# Design review: a minibinder against a TPRKB-like protein

The binder covered a mostly helical surface of the EKC/KEOPS complex subunit TPRKB-like from Ditrysia, where two separate stretches of the chain present hydrophobic side chains among charged ones. All structures and changes in binding described here were predicted by computation, not measured.

Target sequence, possibly one domain of the protein: MVSTTQPKYQIIELDPDTNTKLKLYLFKNVQNVEMIRDNIIHGVWKCTGIKPGLIIDPFQVAVAANKAVLDEKRDAMVTRSVYTEILYNLSATKNISQSLLKFGIHKDMHILFCFLVTEDQDTSSEIIPKIEGEMCSMKDLSKFTSFEETKHVYKLNHLKGNERLLDLIVSKMATKAFVTH

Starting binder, 70 residues in three helices: DEKQRKTIDLIALAKAMELQVKRNPELTEQELFDLVADSLKGHPGADTLEDAKAIVKEVHARHEAAKAAQ

Computed backbone of the complex, before any changes:
């Protein structure tokens, strides 16, 4: 029997100069996080595992991924891997280790997977079936977001609501290279 | 090279702003600059605000020109 489940992932086109698309999958209640993390850290899996609680909109990831791919092409990355660079670019700080610890998965039960898809390269078809968890629609991302923790991480906890929050986060990500710390 | 690194970082800023304006076409030049200026309150170099202002102006002008050409 063939499932009629619609694809729940999202594809976002990055800058045309990159020839790259961002492909996002959201999983909850993942049972094999340790194996997933090990494969990502050791470079066996070419993807990024992101804590969904710190992501308020896929655009946040798109901005981080776009910069990572552009910097890879220009030999200007701060980290050694484009997939690690995405985690660094999500952070508003220039501390690499702290950025990876804050946004990267460790023992998390919910994971936002980020794939960089080029012409004939899409590793998600090999990796996603190995995830022992429940695939969620990307439309449900905000249900996983901790707006209070996200505001704290970006030093925006003085905001009374969430108005313009995405714009402010993106601006902090984009300007971090010019801040002294 | 420090000068080359700054150029790369300014290009990255411009690209991020282009994405932001494309997503939010209603953003004015002043609103885009205000977002950037607020984020740079971490004591940027003396000419960083001027560079950011020039980038915001250029990015917004290109966005408006592209809209008008449609």
């Amino acid at each position: 029997m063939v499932s009629t489940t619609q694809p729940k992932y999202q594809i976002i086109e990055l800058d045309p100069d990159t020839n790259t698309k961002l492909k996002l999958y959201l999983f909850k209640n993942v049972q094999n996080v340790e194996m997933i993390r090990d494969n990502i850290i050791h470079g066996v899996w070419k993807c990024t595992g992101i804590k969904p609680g710190l992501i308020i909109d896929p655009f946040q990831v798109a901005v981080a991924a776009n910069k990572a791919v552009l910097d890879e092409k220009r030999d200007a990355m701060v980290t050694r891997s484009v997939y690690t660079e995405i985690l660094y670019n999500l952070s508003a700080t220039k501390n690499i280790s702290q950025s990876l610890l804050k946004f990267g998965i460790h023992k998390d039960m919910h994971i936002l997977f980020c794939f960089l898809v080029t012409e004939d390269q899409d590793t998600s078809s090999e990796i996603i079936p190995k995830i022992e968890g429940e695939m969620c629609s990307m439309k449900d991302l905000s249900k996983f977001t901790s707006f209070e923790e996200t505001k704290h991480v970006y030093k925006l906890n003085h905001l009374k609501g969430n108005e313009r929050l995405l714009d402010l986060i993106v601006s902090k990500m984009a300007t971090k290279a010019f801040v002294t710390h | 090279d420090e000068k080359q690194r700054k150029t790369i970082d300014l290009i990255a800023l411009a690209k991020a702003m282009e994405l932001q304006v494309k997503r939010n076409p209603e953003l004015t030049e002043q609103e885009l600059f205000d977002l950037v200026a607020d984020s740079l309150k971490g004591h940027p170099g003396a000419d960083t605000l001027e560079d950011a202002k020039a980038i915001v102006k250029e990015v917004h002008a290109r966005h408006e020109a592209a809209k008008a050409a449609q």

Each mutant was built on and compared with the template, the best design at that point, initially the starting binder. Residues belong to the binder unless assigned to the target.

## 1. p.Asp9Phe + p.Gly42Ala

Asp9 in helix 1 lay against target Ala177 and Phe178, while loop residue Gly42 grazed target Thr180 and His181. Predicted binding was far weaker for the mutant, and no reliable complex emerged. The phenyl ring may have crowded the interface, or the loop may have needed glycine's flexibility.

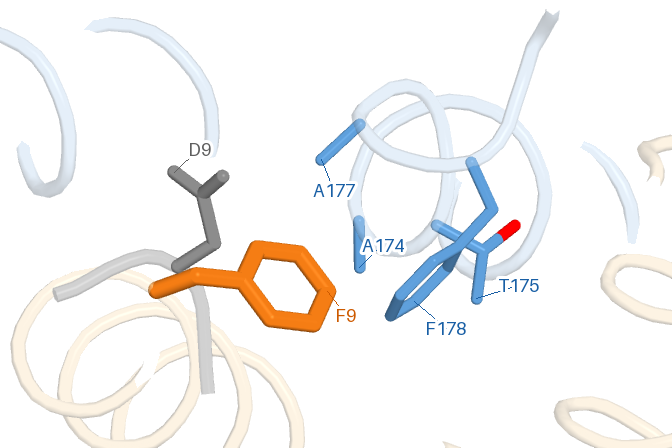
The p.Asp9Phe site beside target Ala177 and Phe178, with the old side chain gray, the new one orange and target residues blue. Only one of the repeated predictions is pictured each time, with dashes for its possible hydrogen bonds; the description keeps to bonds found in a majority of the models.

## 2. p.Ile11Thr + p.Leu19Ile + p.Leu27Met

In helix 1, Leu19 sat against target Phe59, Val63 and Asn66, and Ile11 brushed target Arg74. Loop residue Leu27 just reached target Arg164 and Asp167. The mutant was a much poorer predicted binder, with an uncertain placement. Isoleucine branches nearer the backbone than leucine and perhaps fitted position 19 badly.

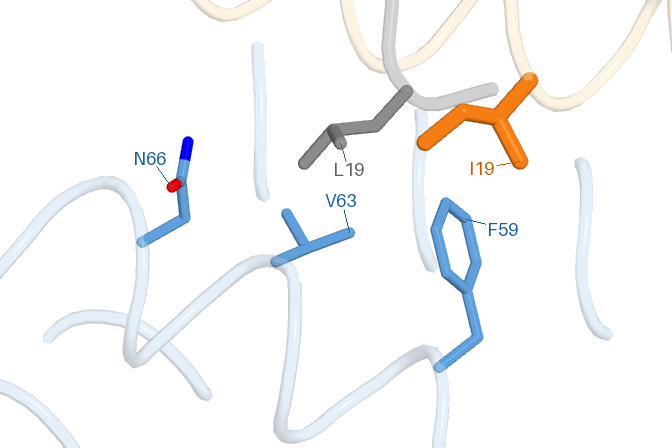
Mutation p.Leu19Ile with target Phe59, Val63 and Asn66.

## 3. p.Leu13Gln + p.Arg23Lys

Leu13 in helix 1 contacted target Ala174 and Phe178. Further along, Arg23 formed a salt bridge with target Asp57 and leaned on target Phe59. This pair was far inferior by the score and gave no dependable pose. Placing a polar amide against a hydrophobic patch was one plausible cost.

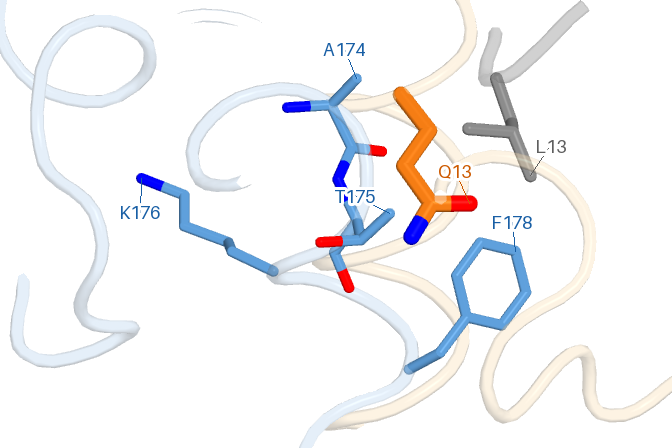
Mutation p.Leu13Gln, overlaid on the template's pose, near target Ala174 and Phe178.

## 4. p.Met17Arg + p.Leu19Phe + p.Val36Glu

Met17 had no consistent target contact, Leu19 occupied the patch around target Val63, and Val36 in helix 2 skimmed target Ser171 and Thr175. Predicted binding became much weaker, and the binder could not be placed with confidence. Two new charges at formerly hydrophobic positions might have disturbed its fold, or the ring might not have fitted.

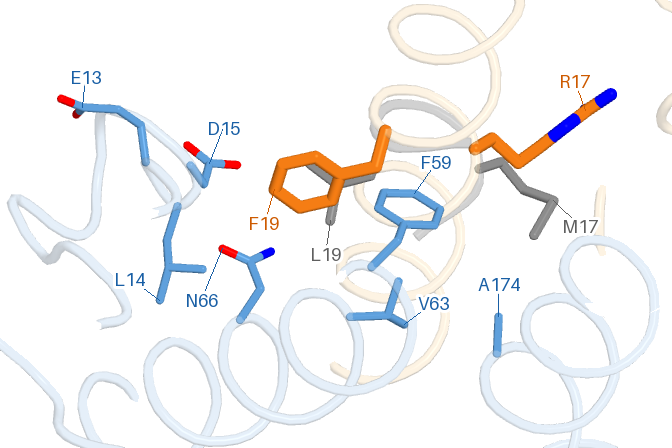
Mutations p.Leu19Phe + p.Met17Arg with target Phe59, Val63, Asn66 and Ala174.

## 5. p.Arg23Tyr + p.Leu27His

Arg23 engaged target Asp57 and Phe59, whereas Leu27 only grazed target Arg164 and Asp167. By the score, the mutant was greatly inferior. Its binding mode was unresolved, but tyrosine's inability to form the salt bridge probably contributed.

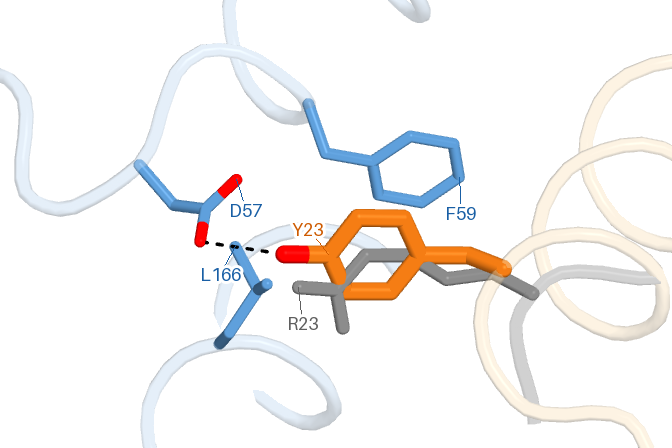
Mutation p.Arg23Tyr beside target Asp57, Phe59 and Leu166.

## 6. p.Leu35Phe + p.Leu40Ser

In helix 2, Leu35 rested on target Asp167 and Leu168, its backbone hydrogen-bonded to target Ser171, and Leu40 met target Thr175. The result was a far poorer predicted binder. Phe35 also reached target Arg164, as did a new salt bridge from Glu31, but Ser40 scarcely touched the target. Positions 35 and 39 both lost their hydrogen bonds to target Ser171, suggesting that helix 2 sat less snugly.

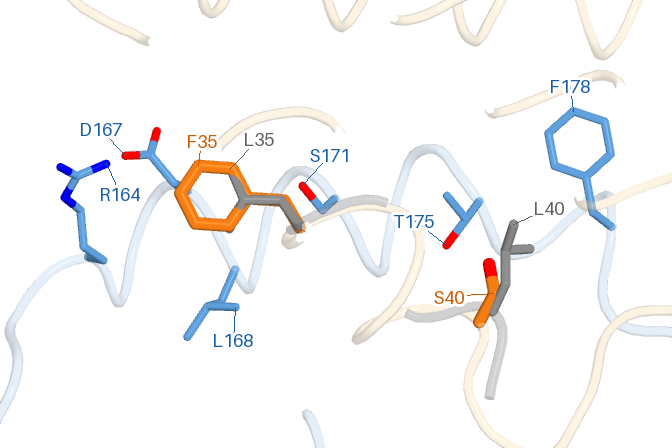
Mutations p.Leu35Phe + p.Leu40Ser with target Arg164, Leu168, Ser171 and Thr175.

## 7. p.Asp9Asn + p.Arg23Lys + p.Ser39Tyr

Asp9 touched target Ala177 and Phe178, and Arg23 paired with target Asp57. Ser39 in helix 2 nestled against target Thr175 and hydrogen-bonded to the target's Ser171 and Lys172 backbone. Modelled binding was much weaker. Asn9 and Lys23 preserved the old contacts, but Tyr39 lost both hydrogen bonds and touched only target Lys172, so its bulk was the likeliest problem.

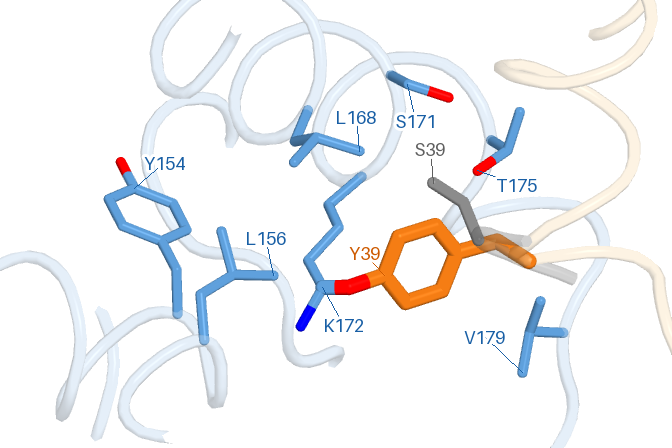
Mutation p.Ser39Tyr near target Ser171, Lys172 and Thr175.

## 8. p.Gln20Arg + p.Glu31Met

Gln20 in helix 1 contacted target Val170 and hydrogen-bonded to the backbone of target Asp167. Glu31 in helix 2 brushed target Arg164. The mutant proved far inferior by the score. Arg20 kept the hydrogen bond, but Met31 made no steady contact and Leu19 lost target Val63. A long, charged residue at 20 may have disrupted neighbouring hydrophobic packing.

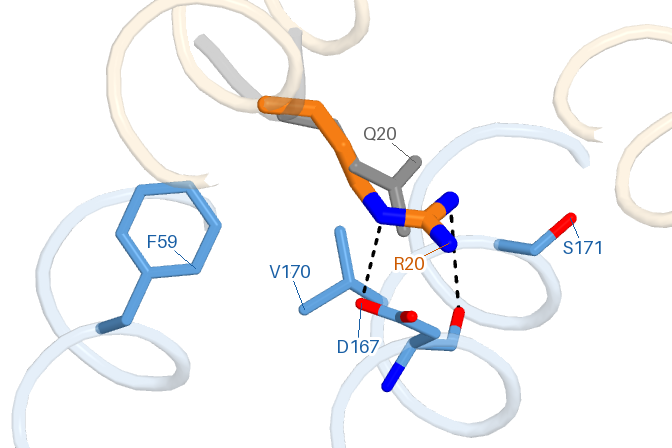
Mutation p.Gln20Arg among target Phe59, Asp167 and Val170.

## 9. p.Leu27Gln + p.Leu35Ser

Leu27 lay at the fringe near target Arg164, while Leu35 covered target Asp167 and Leu168. Replacing both left predicted binding far weaker, without a trustworthy pose. Serine probably offered too little nonpolar surface to stand in for Leu35.

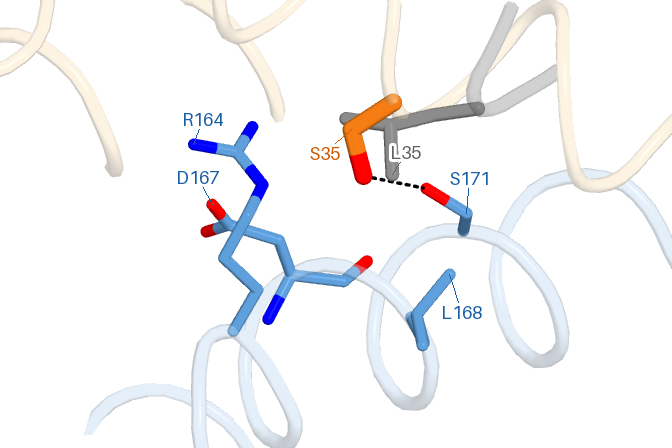
Mutation p.Leu35Ser with target Asp167, Leu168 and Ser171.

## 10. p.Leu13Lys + p.Leu19Phe

Leu13 met target Ala174 and Phe178, and Leu19 met target Phe59, Val63 and Asn66. This was a much poorer predicted binder, for which no convincing complex was found. A charge against one hydrophobic patch, a rigid ring against the other, or both could have been responsible.

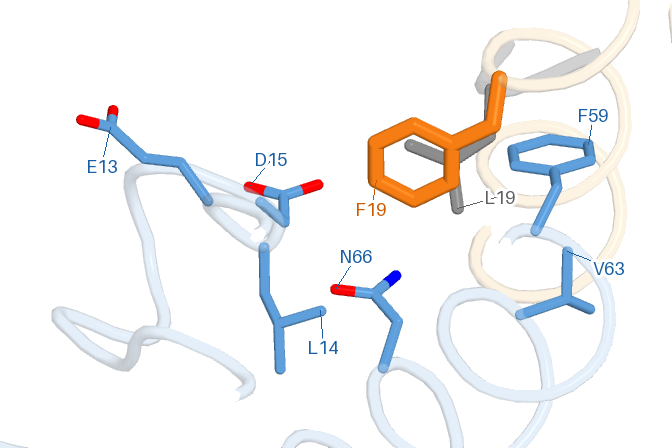
Mutation p.Leu19Phe beside target Phe59, Val63 and Asn66.

## 11. p.Ile11Leu + p.Lys15Met

Ile11 lightly touched target Arg74. Lys15, a helical turn away, formed a salt bridge with target Asp15 and lay along target Leu70. Computed binding was far weaker. Leu11 made fuller contact with target Arg74 and Met15 retained target Leu70, which pointed to the missing salt bridge as the probable cost.

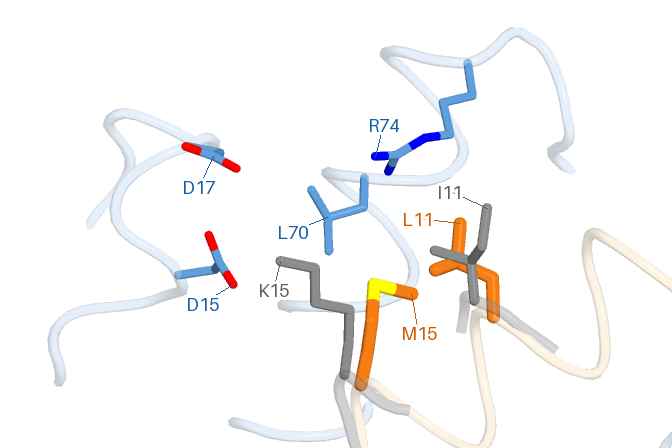
Mutations p.Lys15Met + p.Ile11Leu with target Asp15, Leu70 and Arg74.

## 12. p.Glu31Asp + p.Leu35His

Glu31 had marginal contact with target Arg164, and Leu35 engaged target Asp167, Leu168 and Ser171. The mutant was inferior by the score. Asp31 gained a salt bridge to target Arg164 and His35 kept leucine's partners, so the contacts did not explain the loss. Partly burying a polar ring may have carried a penalty.

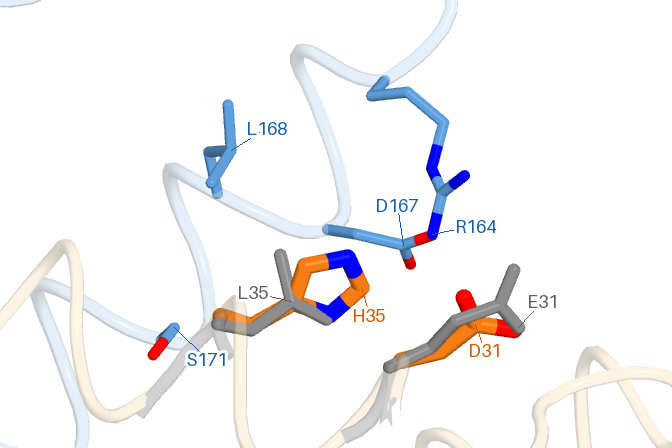
Mutations p.Leu35His + p.Glu31Asp near target Arg164, Asp167 and Leu168.

## 13. p.Arg5Asp + p.Leu40Ile + p.Pro44Arg

Arg5 in helix 1 hydrogen-bonded to the backbone of target Ala76 but sat near the like-charged target Lys67. Leu40 contacted target Thr175, and Pro44 in helix 3 had no steady partner. Predicted binding was weaker. Ile40 kept its contact, while neither Asp5 nor Arg44 engaged the target consistently. The cause was unclear, though altered helix stability was possible.

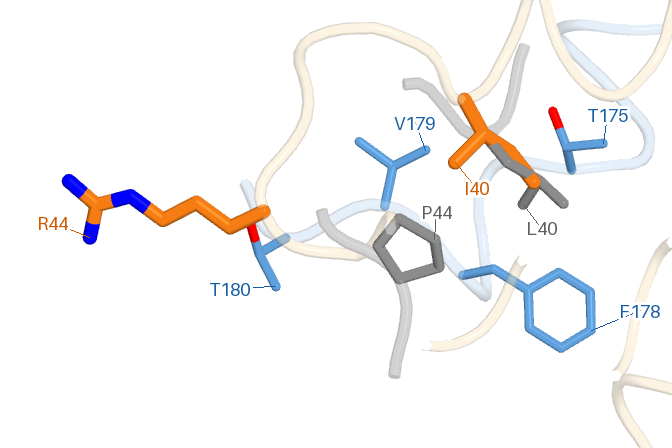
Mutations p.Leu40Ile + p.Pro44Arg with target Thr175, Phe178 and Thr180.

## 14. p.Ile11Glu + p.Leu19Met

Ile11 only skimmed target Arg74, and Leu19 rested on target Phe59, Val63 and Asn66. The mutant was a better predicted binder and became the template. Glu11 formed a salt bridge with target Arg74, which Ile8 now also touched. Met19 kept leucine's contacts and added target Ala62, its flexible, unbranched chain perhaps fitting where isoleucine and phenylalanine had not. Either mutation, or both, could have supplied the gain.

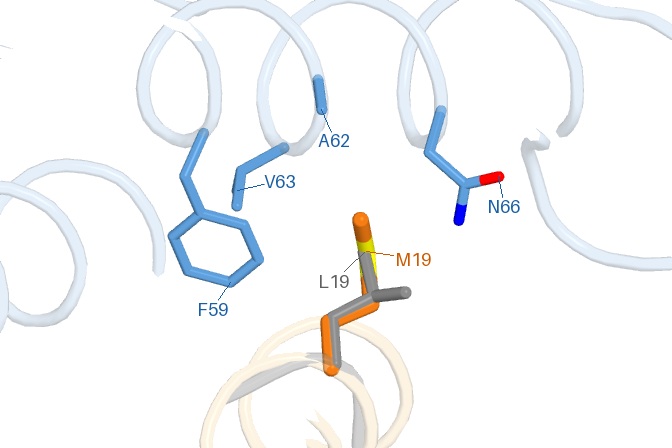
Mutation p.Leu19Met with target Phe59, Ala62, Val63 and Asn66.

## 15. p.Ala12Leu + p.Arg23Glu + p.Ser39Ala

Ala12 in helix 1 touched target Lys67, Arg23 paired with target Asp57, and Ser39 hydrogen-bonded to target Ser171 and Lys172. Against the new template, predicted binding was much weaker. Glu23 put a negative charge beside target Asp57, and Ala39 lost both hydrogen bonds. Leu12 added target Leu70, but Arg5 and Ile8 lost target Ala76. Repulsion and lost bonds probably outweighed the gains, which included a salt bridge from Lys15 to target Asp17.

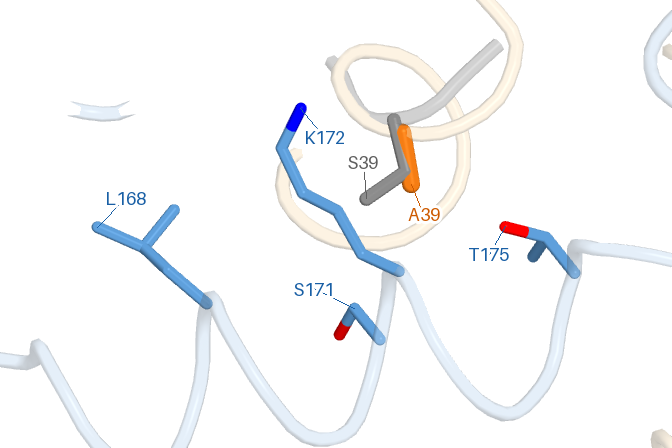
Mutation p.Ser39Ala beside target Ser171, Lys172 and Thr175.

## 16. p.Leu10Ser + p.Ala12Ser + p.Leu13Phe

Leu10 and Leu13 both contacted target Phe178, Leu13 also met target Ala174, and Ala12 touched target Lys67. Predicted binding was essentially unchanged, and the template stayed. Phe13 added target Thr175 and Ser12 hydrogen-bonded to target Arg74. Meanwhile, positions 9 and 10 lost target Phe178, and Arg5 lost its hydrogen bond. Gains and losses may have cancelled.

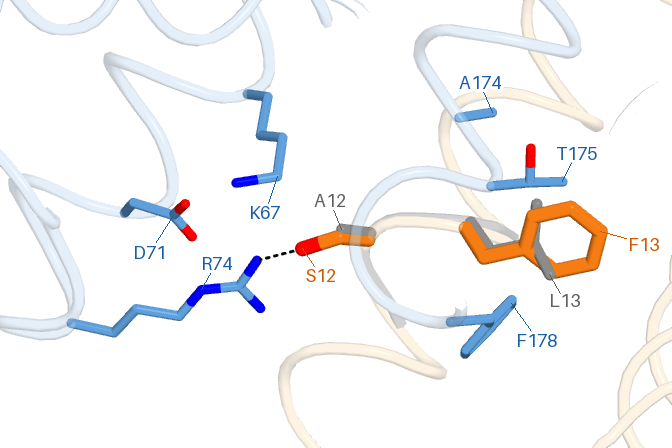
Mutations p.Leu13Phe + p.Ala12Ser with target Lys67, Arg74, Thr175 and Phe178.

## 17. p.Gln20Leu + p.His43Lys + p.Ala54Val

In this template, Gln20 touched target Phe59 and Val170 and hydrogen-bonded to the backbone of target Asp167. Loop residue His43 lay against target Phe178 and Val179, bonding to the former's backbone, while Ala54 in helix 3 had no steady contact. The mutant was superior by the score and was carried forward. Leu20 packed against target Phe59, Asp167 and Val170, Lys43 kept only target Val179, and Val54 stayed off the interface. Nonpolar packing at 20 may have outweighed the two lost hydrogen bonds, although no mutant isolated it.

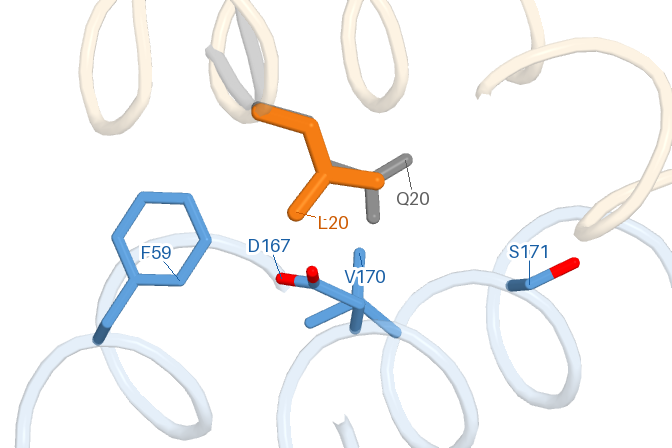
Mutation p.Gln20Leu among target Phe59, Asp167 and Val170.

## The final design and the target's preferences

Mutant 17 was the best overall and a better predicted binder than the start, with a confidently modelled interface. It carried p.Ile11Glu + p.Leu19Met + p.Gln20Leu + p.His43Lys + p.Ala54Val.

Final sequence: DEKQRKTIDLEALAKAMEMLVKRNPELTEQELFDLVADSLKGKPGADTLEDAKVIVKEVHARHEAAKAAQ

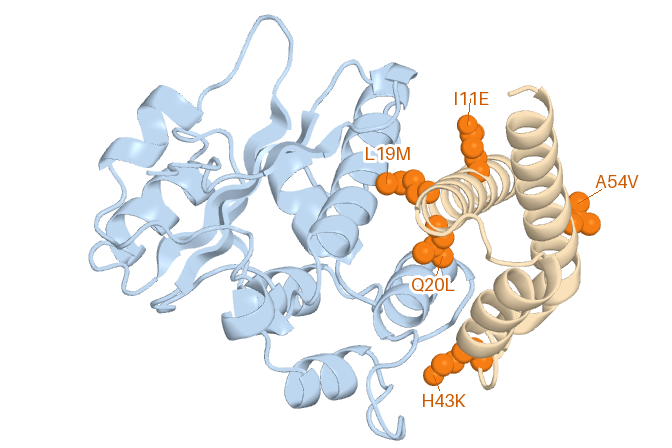
The whole final complex, with the target pale blue, the binder pale orange and side chains that differ from the start as orange spheres.

Because every mutant combined mutations, preferences at single positions remained inferences. Along helix 1, the predictions favored a hydrophobic stripe: leucine or possibly phenylalanine at 13 against target Ala174 and Phe178, methionine at 19 against target Phe59, Ala62 and Val63, and leucine at 20 against target Val170. Around it they favored complementary charges, with Glu11, Lys15 and Arg23 facing the target's Arg74, Asp15 and Asp57, respectively.

On helix 2, they favored leucine at 35 and 40, against target Leu168 and Thr175, and a small hydrogen-bonding serine at 39 beside target Ser171. They argued against polar residues at 13 or 35, isoleucine at 19, phenylalanine at 19 or 35, arginine at 20, and giving up Lys15, Arg23 or Ser39.